Interviewer: The site on damage-inducible protein DinB from Rhodobacterales mixes aromatic rings, a cluster of histidines and loops bearing charged and polar groups. How does a binder cover the greasy parts without stranding the polar ones away from water?

The target sequence is: MARYNAWQNSQLTEMLTGVPDDELRKDRGAFFGSIMATLNHILWGDTMWMSRFTNEVPPPAVPPQQHKEFTQTFAVWSAERFRMDGTIRLWGDRLDTVDLKGDLSWYSGTLKQDFQMPLETCVTHMFTHQTHHRGQVHAMMTAAGLPAPVTDIVFMPKDE

The starting 90-residue minibinder is: MELLSDKEMREEQAKLRKLAGMSGGEALFEQFKQTALKISLNVMKNPGLSAAVREQGEQDVYQGIEKFVENNPDATDEQKEELWELLEFI

The predicted pose of the binder on its target:
């Protein structure tokens, strides 16, 4: 899933580069309103979950209310998305299958309670959450007359 | 955490919508938070939900938080952070 996710985000970056900022931020009636807000929500969510999976990722630096404004510009989003995709791939390459069979336990200082969930469930959520909200971005792009990414995994290029 | 049926989810979703329209103190806040949390966790990890119920749960949590915060302007910044943190599950 990490390689597929990076491929999808790379296509979005390429297709959205050069799109005017006001078009990226236009409220199109989507769940989070705009293309830019939805992209920010996905990256915010990835940052939150990765900060629980590894000590190498600090938690999001913005309050939860500002998840839609996690990055200030498309250029910043593009750089941070690329960095996060690389981090997720390297983390995934280090995983042993046994590492995924246990529970993830954490205390949420924000929610003031303990959580314990199967690690595999949390990791699956991170990837399916990305796919879900990227579908909302894809719908907005299509409605705006922008090019759409190739989504079927069977068409994913090899890393050569 | 309890995996809910479609019927039980619809009941929790209706409860959340009612609570979002109310104003009050700490007891109301906690009731709203725990209802929203239950819905959010089921959206995240309950494979038995129909697609329509799952999607409605996402909408009810997000829109419910917006409405609750609007109806409860005296809520602290900490309380608002607690509610908005639930979006990590949707």
């Amino acid at each position: 899933m990490a390689r597929y996710n990076a491929w999808q985000n790379s296509q979005l970056t390429e297709m959205l580069t050069g799109v005017p900022d006001d078009e990226l931020r236009k409220d199109r009636g989507a769940f989070f309103g705009s293309i830019m807000a939805t992209l920010n929500h996905i990256l915010w969510g990835d940052t939150m979950w990765m900060s629980r999976f590894t000590n190498e990722v600090p938690p999001p630096a913005v309050p939860p209310q500002q998840h839609k404004e996690f990055t200030q510009t498309f250029a910043v989003w593009s750089a941070e998305r690329f960095r996060m995709d690389g981090t997720i791939r390297l983390w995934g390459d280090r995983l042993d299958t046994v590492d995924l069979k246990g529970d993830l336990s954490w205390y949420s200082g924000t929610l003031k309670q303990d959580f314990q969930m199967p690690l595999e469930t949390c990791v699956t959520h991170m990837f399916t959450h990305q796919t879900h909200h990227r579908g909302q971005v894809h719908a907005m792009m299509t409605a705006a007359g922008l090019p759409a990414p190739v989504t079927d995994i069977v068409f994913m290029p090899k890393d050569e | 955490m309890e995996l809910l049926s479609d019927k039980e989810m619809r009941e929790e979703q209706a409860k959340l919508r009612k609570l979002a329209g109310m104003s009050g103190g700490e007891a109301l806040f906690e009731q709203f938070k725990q209802t929203a949390l239950k819905i959010s966790l089921n959206v995240m990890k309950n494979p038995g939900l129909s697609a329509a119920v799952r999607e409605q749960g996402e909408q009810d949590v997000y829109q419910g938080i917006e409405k609750f915060v609007e109806n409860n302007p005296d809520a602290t910044d900490e309380q608002k952070e607690e509610l908005w943190e639930l979006l990590e599950f949707i």

Designer: We can compare each variant with the working design, meaning the best one so far. All the structures and outcomes come from a model, and none has been checked by experiment.

Interviewer: Take alanine in place of the binder's Lys45.

Designer: That lysine, in helix 2, only grazes the target's Thr121. The replacement is predicted to boost binding and enters the working design. Alanine brushes the target's Met117 and Thr121, while binder Glu82 loses its salt bridge to target Lys112. These contacts don't explain the gain, though shedding a flexible, charged side chain at the rim may help.

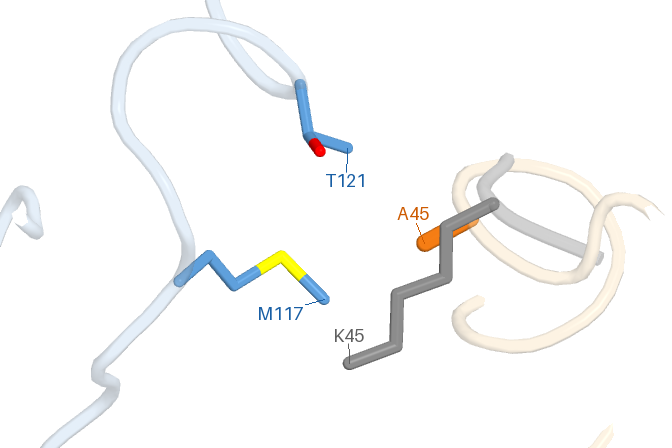
Alanine in place of Lys45, near Met117 and Thr121, with the old side chain gray, the new one orange and target residues blue. The close-ups each come from a single predicted structure, whose polar contacts are dashed; some don't hold up in repeat predictions, and the text doesn't count them.

Interviewer: What about tyrosine in place of Ile90?

Designer: Ile90 ends the binder chain, resting on the target's Phe31 while its backbone hydrogen-bonds to His133. The variant ranks worse. Its backbone reaches both His129 and His133 of the target, but the Phe31 contact disappears, and binder Glu58 no longer packs against target His132. The added hydrogen bond apparently cannot repay the lost packing.

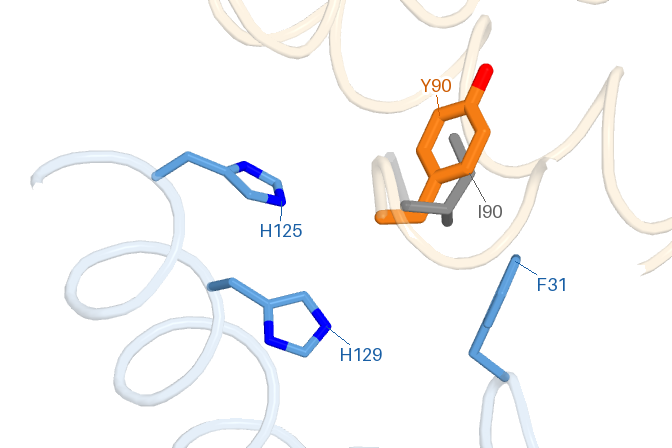
Tyrosine in place of Ile90, with the target's Phe31, His125 and His129.

Interviewer: And histidine in place of Ile90?

Designer: Starting again from isoleucine against the target's Phe31, this is predicted to diminish binding. The backbone bond to target His133 survives, but histidine misses Phe31, and binder Glu58 lets go of target His132. A branched aliphatic group seems to fit here better than a flat ring.

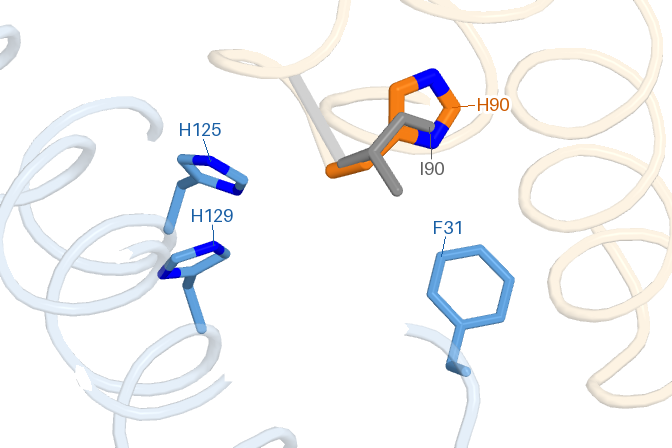
Histidine in place of Ile90, beside the target's Phe31, His125 and His129.

Interviewer: How does tyrosine in place of Gly64 fare together with asparagine in place of Glu81?

Designer: Gly64, in helix 3, has no stable contact with the target, while Glu81, in helix 4, lies against the target's loop residues Pro64 and Gln65. The pair ranks better, and both are carried forward. The tyrosine finds no steady partner on the target either. Asparagine keeps the packing and adds hydrogen bonds to Gln65, including its backbone. That is a plausible cause, since an amide can donate hydrogen bonds where a carboxylate cannot, but neither replacement is isolated.

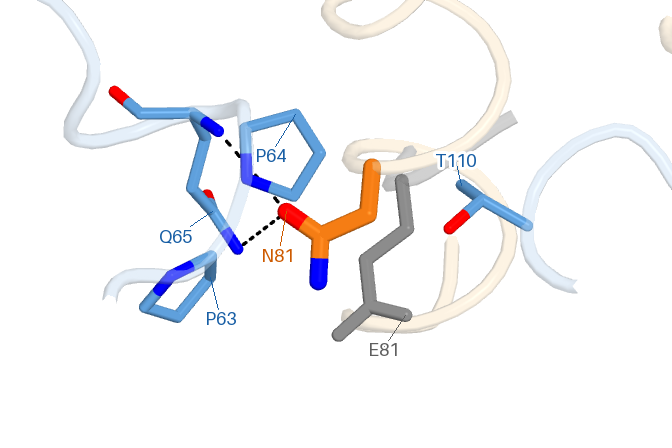
Asparagine in place of Glu81, with the target's Pro63, Pro64, Gln65 and Thr110.

Interviewer: Suppose we have serine in place of Glu78 and glutamate in place of Ile90.

Designer: Glu78, in helix 4, forms a salt bridge with the target's Lys112, and Ile90 covers the target's Phe31. By the model, this variant is far less likely to bind. Serine hardly reaches the lysine, and Phe31 loses contact with both binder positions 90 and 58. Losing an ion pair and putting charge beside an aromatic patch could each hurt, and their shares can't be separated.

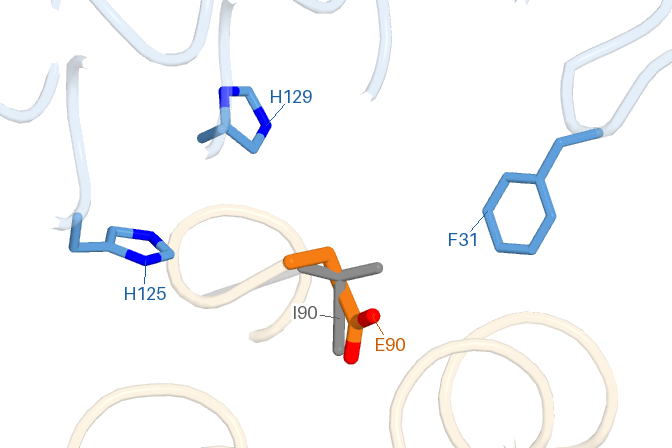
Glutamate in place of Ile90, near the target's Phe31, His125 and His129.

Interviewer: What happens with phenylalanine in place of Glu85?

Designer: This helix 4 glutamate pairs with the target's Arg52 and nestles among its Pro64, Thr110 and Leu111. The variant ranks far worse. Phenylalanine retains the packing and adds the target's Met48, but forms no salt bridge. I infer that a bulky nonpolar ring leaves the nearby polar groups unsatisfied.

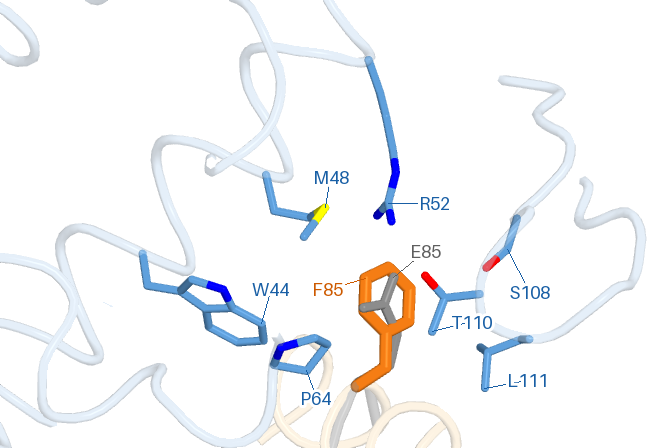
Phenylalanine in place of Glu85, among target residues including Met48, Arg52, Pro64 and Thr110.

Interviewer: And aspartate in place of Asn81?

Designer: Asn81 touches the target's Pro64 and hydrogen-bonds to Gln65 at both side chain and backbone. The ranking is about the same, so asparagine stays. Aspartate loses the bond to that backbone, while the binder's Asp77 and Lys80 pick up contacts with Gln65, perhaps compensating. So the amide isn't essential, and a short polar side chain may be enough.

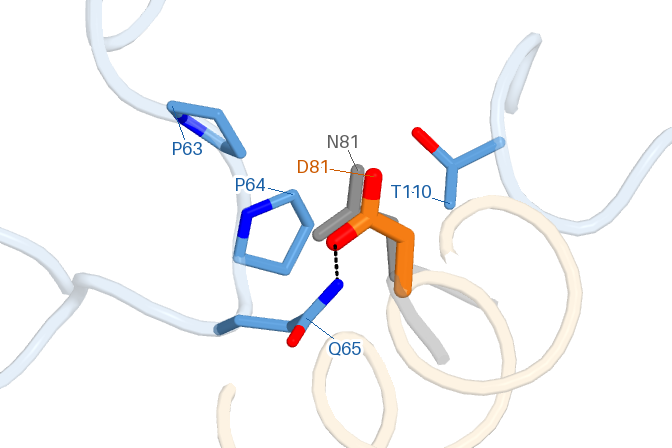
Aspartate in place of Asn81, with the target's Pro63, Pro64, Gln65 and Thr110.

Interviewer: What does serine in place of Phe89 do?

Designer: Phe89, at the end of helix 4, leans on the target's Trp49 and Trp106. Serine is predicted to diminish binding greatly. The model cannot place this binder with confidence, so there are no new contacts to trust. Presumably a small hydroxyl cannot stand in for a ring buried against tryptophans.

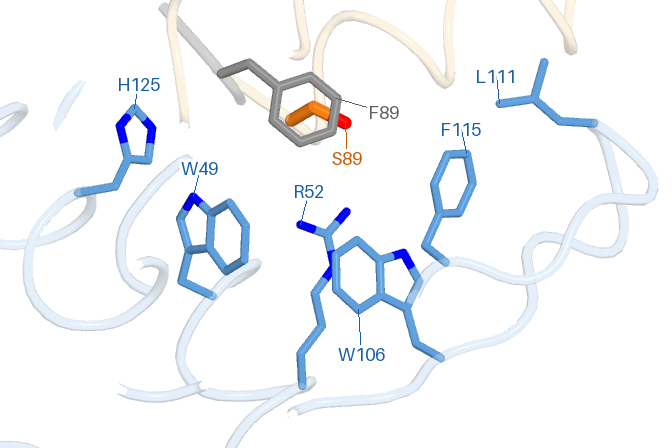
Serine in place of Phe89, with target residues including Trp49, Trp106 and Phe115.

Interviewer: Consider tryptophan in place of Lys33.

Designer: In the working design, this helix 2 lysine just skims the target's Leu111. Predicted binding is essentially unchanged, and lysine stays. Tryptophan spreads over the target's Ser108, Thr110, Leu111 and Phe115, and other binder residues gain contacts there. However, binder Met44 loses target Cys122, and binder Glu58 loses target His132. Gains on one side may be cancelled on the other.

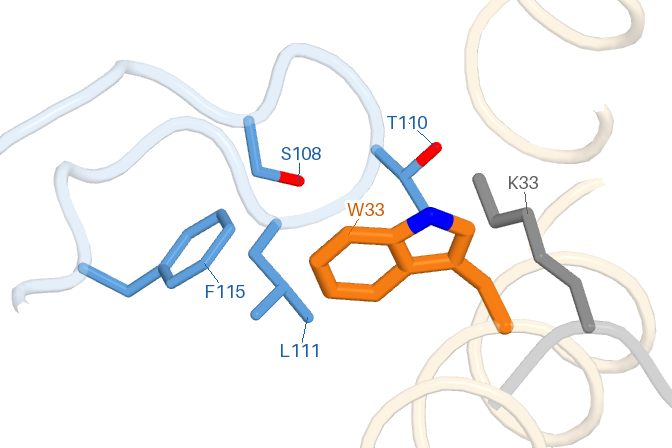
Tryptophan in place of Lys33, with the target's Ser108, Thr110, Leu111 and Phe115.

Interviewer: How about arginine in place of Glu58?

Designer: Glu58, in helix 3, sits against the target's Phe31 and His132, hydrogen-bonding to the latter. The model finds the variant more likely to bind, and arginine joins the working design. It touches the same residues, though without the hydrogen bond in this prediction, so the contacts offer no clear reason. Arginine's flat, positive head group often suits aromatic neighbours, which might matter here.

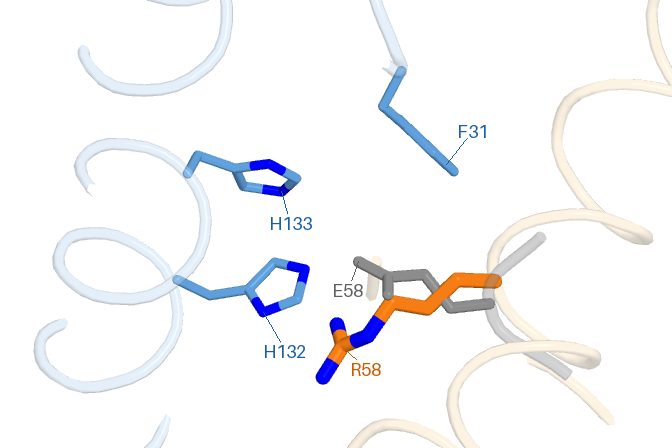
Arginine in place of Glu58, beside the target's Phe31, His132 and His133.

Interviewer: And tyrosine in place of Trp84?

Designer: Trp84, in helix 4, covers the target's Pro64 and Gln65. Tyrosine ranks better and is kept. It covers the same pair, while the binder's Asp77 and Lys80 gain contacts with Gln65, and binder Glu85 loses its salt bridge to target Arg52. The smaller ring may let the helix settle more comfortably against the loop.

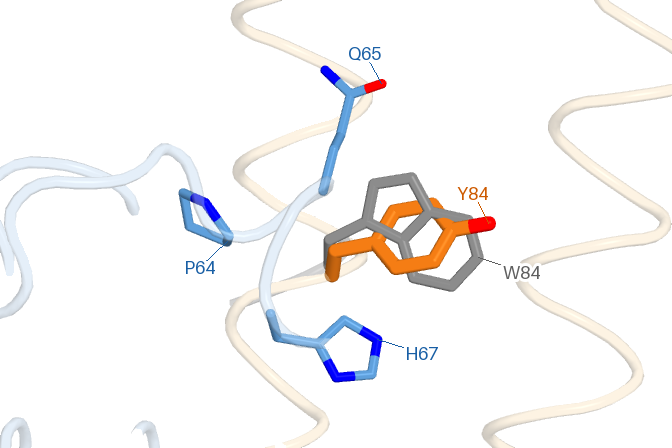
Tyrosine in place of Trp84, with the target's Pro64, Gln65 and His67.

Interviewer: In this changed background, what does tyrosine in place of Ile90 do?

Designer: Isoleucine still meets the target's Phe31, with its backbone bonded to His133. This time the variant ranks far worse. Tyrosine again trades Phe31 for a backbone bond to target His129. In addition, binder Arg58 loses Phe31 and a hydrogen bond it now makes to target His132, and binder Phe89 parts from target Trp106. The ring seems to unsettle its neighbours, possibly explaining the larger penalty.

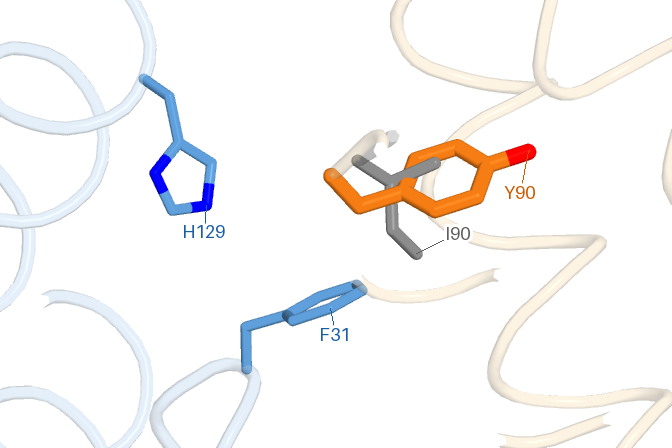
Tyrosine in place of Ile90, near the target's Phe31 and His129.

Interviewer: What of asparagine in place of Lys80?

Designer: Lys80, in helix 4, lies along the target's Gln65. The variant ranks about level and isn't adopted. Asparagine scarcely reaches Gln65, and the binder's Asp77 and Asn81 also lose contacts with it. That suggests these particular contacts contribute little, which tempers my explanation for the tyrosine at binder position 84.

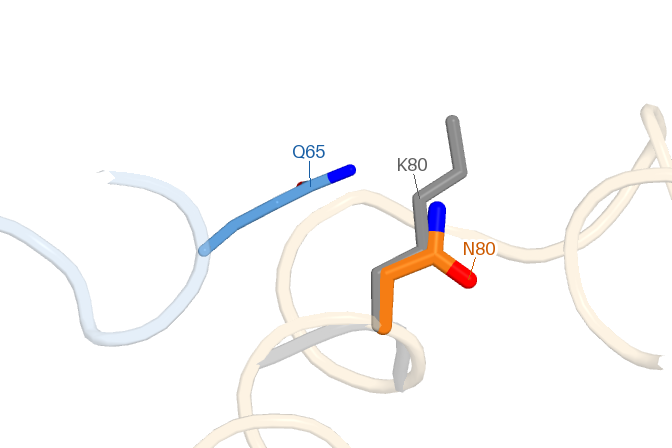
Asparagine in place of Lys80, beside the target's Gln65.

Interviewer: Take histidine in place of Met44.

Designer: From helix 2, methionine reaches among the target's Trp49, Met117, Cys122 and His125. The replacement is predicted to diminish binding sharply. Histidine gains a hydrogen bond to His125 but loses Cys122. Binder Arg58 also loses its bond to target His132, and binder Phe89 its contact with target Trp106. This largely nonpolar pocket probably prefers a flexible, greasy chain to a rigid polar ring.

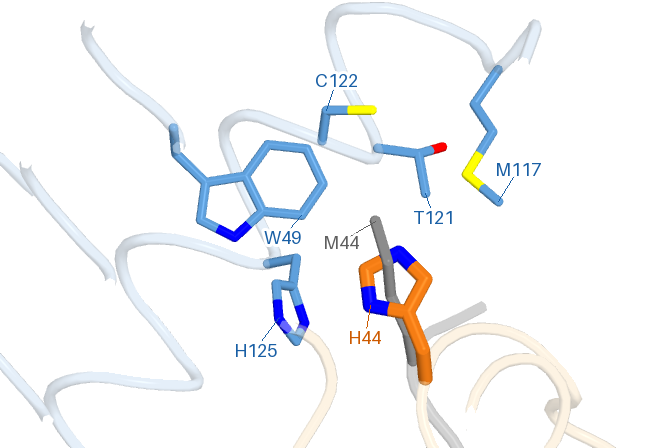
Histidine in place of Met44, among the target's Trp49, Met117, Thr121, Cys122 and His125.

Interviewer: How does isoleucine in place of Tyr84 compare?

Designer: The tyrosine lies over the target's Pro64 and Gln65. With isoleucine, the design is less likely to bind, by the model. It keeps those contacts and adds the target's His67, which binder Leu87 then loses. A ring may cover the proline better than a branched chain, and isoleucine's branching close to the backbone could crowd its neighbours.

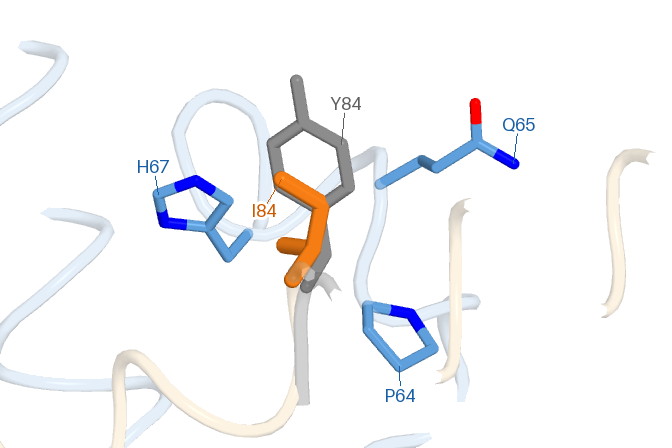
Isoleucine in place of Tyr84, with the target's Pro64, Gln65 and His67.

Interviewer: And tryptophan in place of Glu78?

Designer: Glu78 still pairs with the target's Lys112. This variant ranks worse. Tryptophan lies across the target's Gly109, Thr110 and Lys112, but the added surface apparently doesn't make up for the salt bridge. That fits the earlier variant with serine here, although it carries a second replacement.

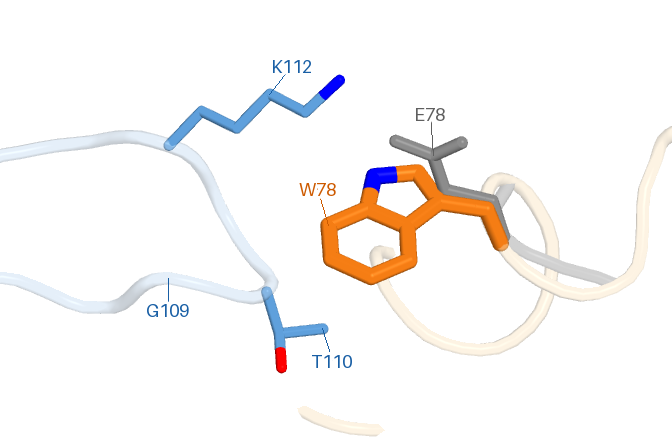
Tryptophan in place of Glu78, near the target's Gly109, Thr110 and Lys112.

Interviewer: What about serine in place of Lys80, along with histidine in place of Asn81?

Designer: Both original residues touch the target's Gln65, with Asn81 hydrogen-bonding to it and also meeting Pro64. Together the replacements are predicted to diminish binding. Serine still touches Gln65, and histidine adds the target's Pro63 but loses the bond to Gln65's backbone. Salt bridges return elsewhere, yet binder Phe89 loses target Trp106. Since aspartate gives up that same backbone bond without penalty, histidine's bulk is a likelier cause, though serine may contribute.

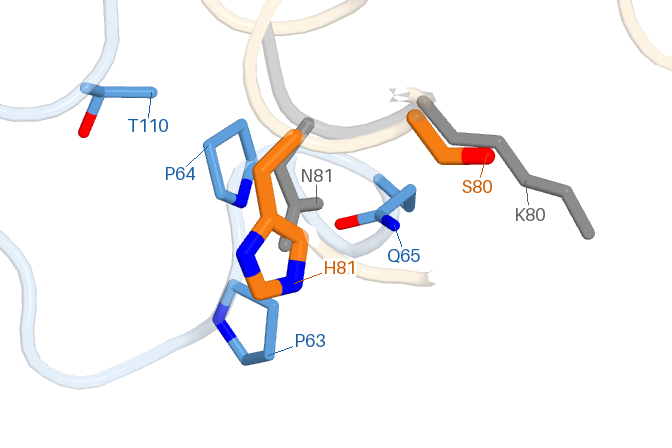
Histidine in place of Asn81 and serine in place of Lys80, with the target's Pro63, Pro64, Gln65 and Thr110.

Interviewer: And asparagine in place of Glu85?

Designer: Glu85 now hydrogen-bonds to the target's Ser108 and Thr110 and fits against Met48, Pro64, Thr110 and Leu111. Asparagine ranks worse. It keeps most of the packing but loses Met48 and the hydrogen bonds. Taken with phenylalanine, this suggests the position needs both reach and a polar, perhaps charged, tip.

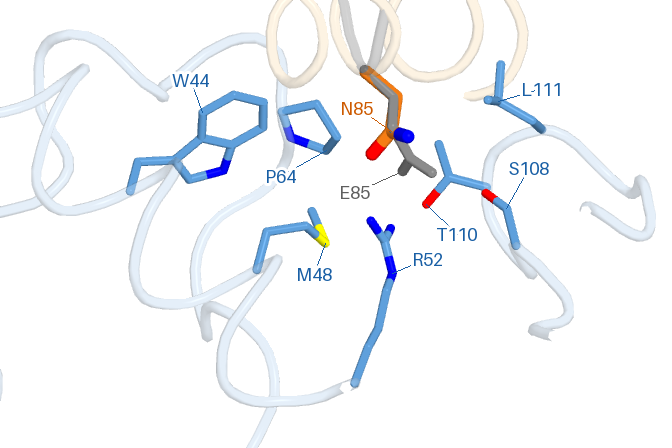
Asparagine in place of Glu85, among target residues including Met48, Ser108, Thr110 and Leu111.

Interviewer: Which design comes out best overall?

Designer: The one with alanine in place of Lys45, arginine in place of Glu58, tyrosine in place of Gly64, asparagine in place of Glu81 and tyrosine in place of Trp84. It ranks far better than the start, and its interface is predicted with confidence.

Its sequence is: MELLSDKEMREEQAKLRKLAGMSGGEALFEQFKQTALKISLNVMANPGLSAAVREQGRQDVYQYIEKFVENNPDATDEQKNELYELLEFI

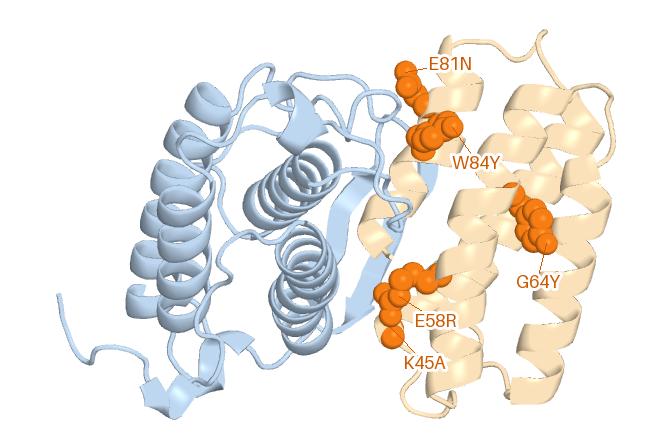
The whole final complex, with the target pale blue, the binder pale orange and side chains that differ from the start as orange spheres.

Interviewer: So what does this target want from a binder?

Designer: The predictions favor nonpolar anchors matched to their surroundings: a flexible methionine at binder position 44 in the pocket by the target's Trp49, phenylalanine at 89 against the target's Trp49 and Trp106, and isoleucine at 90 on the target's Phe31. Arginine at 58 is preferred to glutamate beside the target's Phe31 and His132.

Along binder helix 4, they favor glutamate at 78 for the target's Lys112 and glutamate at 85 for its Ser108 and Thr110. Facing the target's Pro64 and Gln65, they favor a short polar residue at 81 and tyrosine at 84. Alanine suits binder position 45, while 33 and 80 appear more tolerant.

The changes to avoid, by the model, are polar residues at the anchors, tyrosine or histidine rings at the chain's end, and removal of either of those glutamates. An added contact is a poor guide by itself, since several variants gain one while loosening the contacts that appear to carry the interface.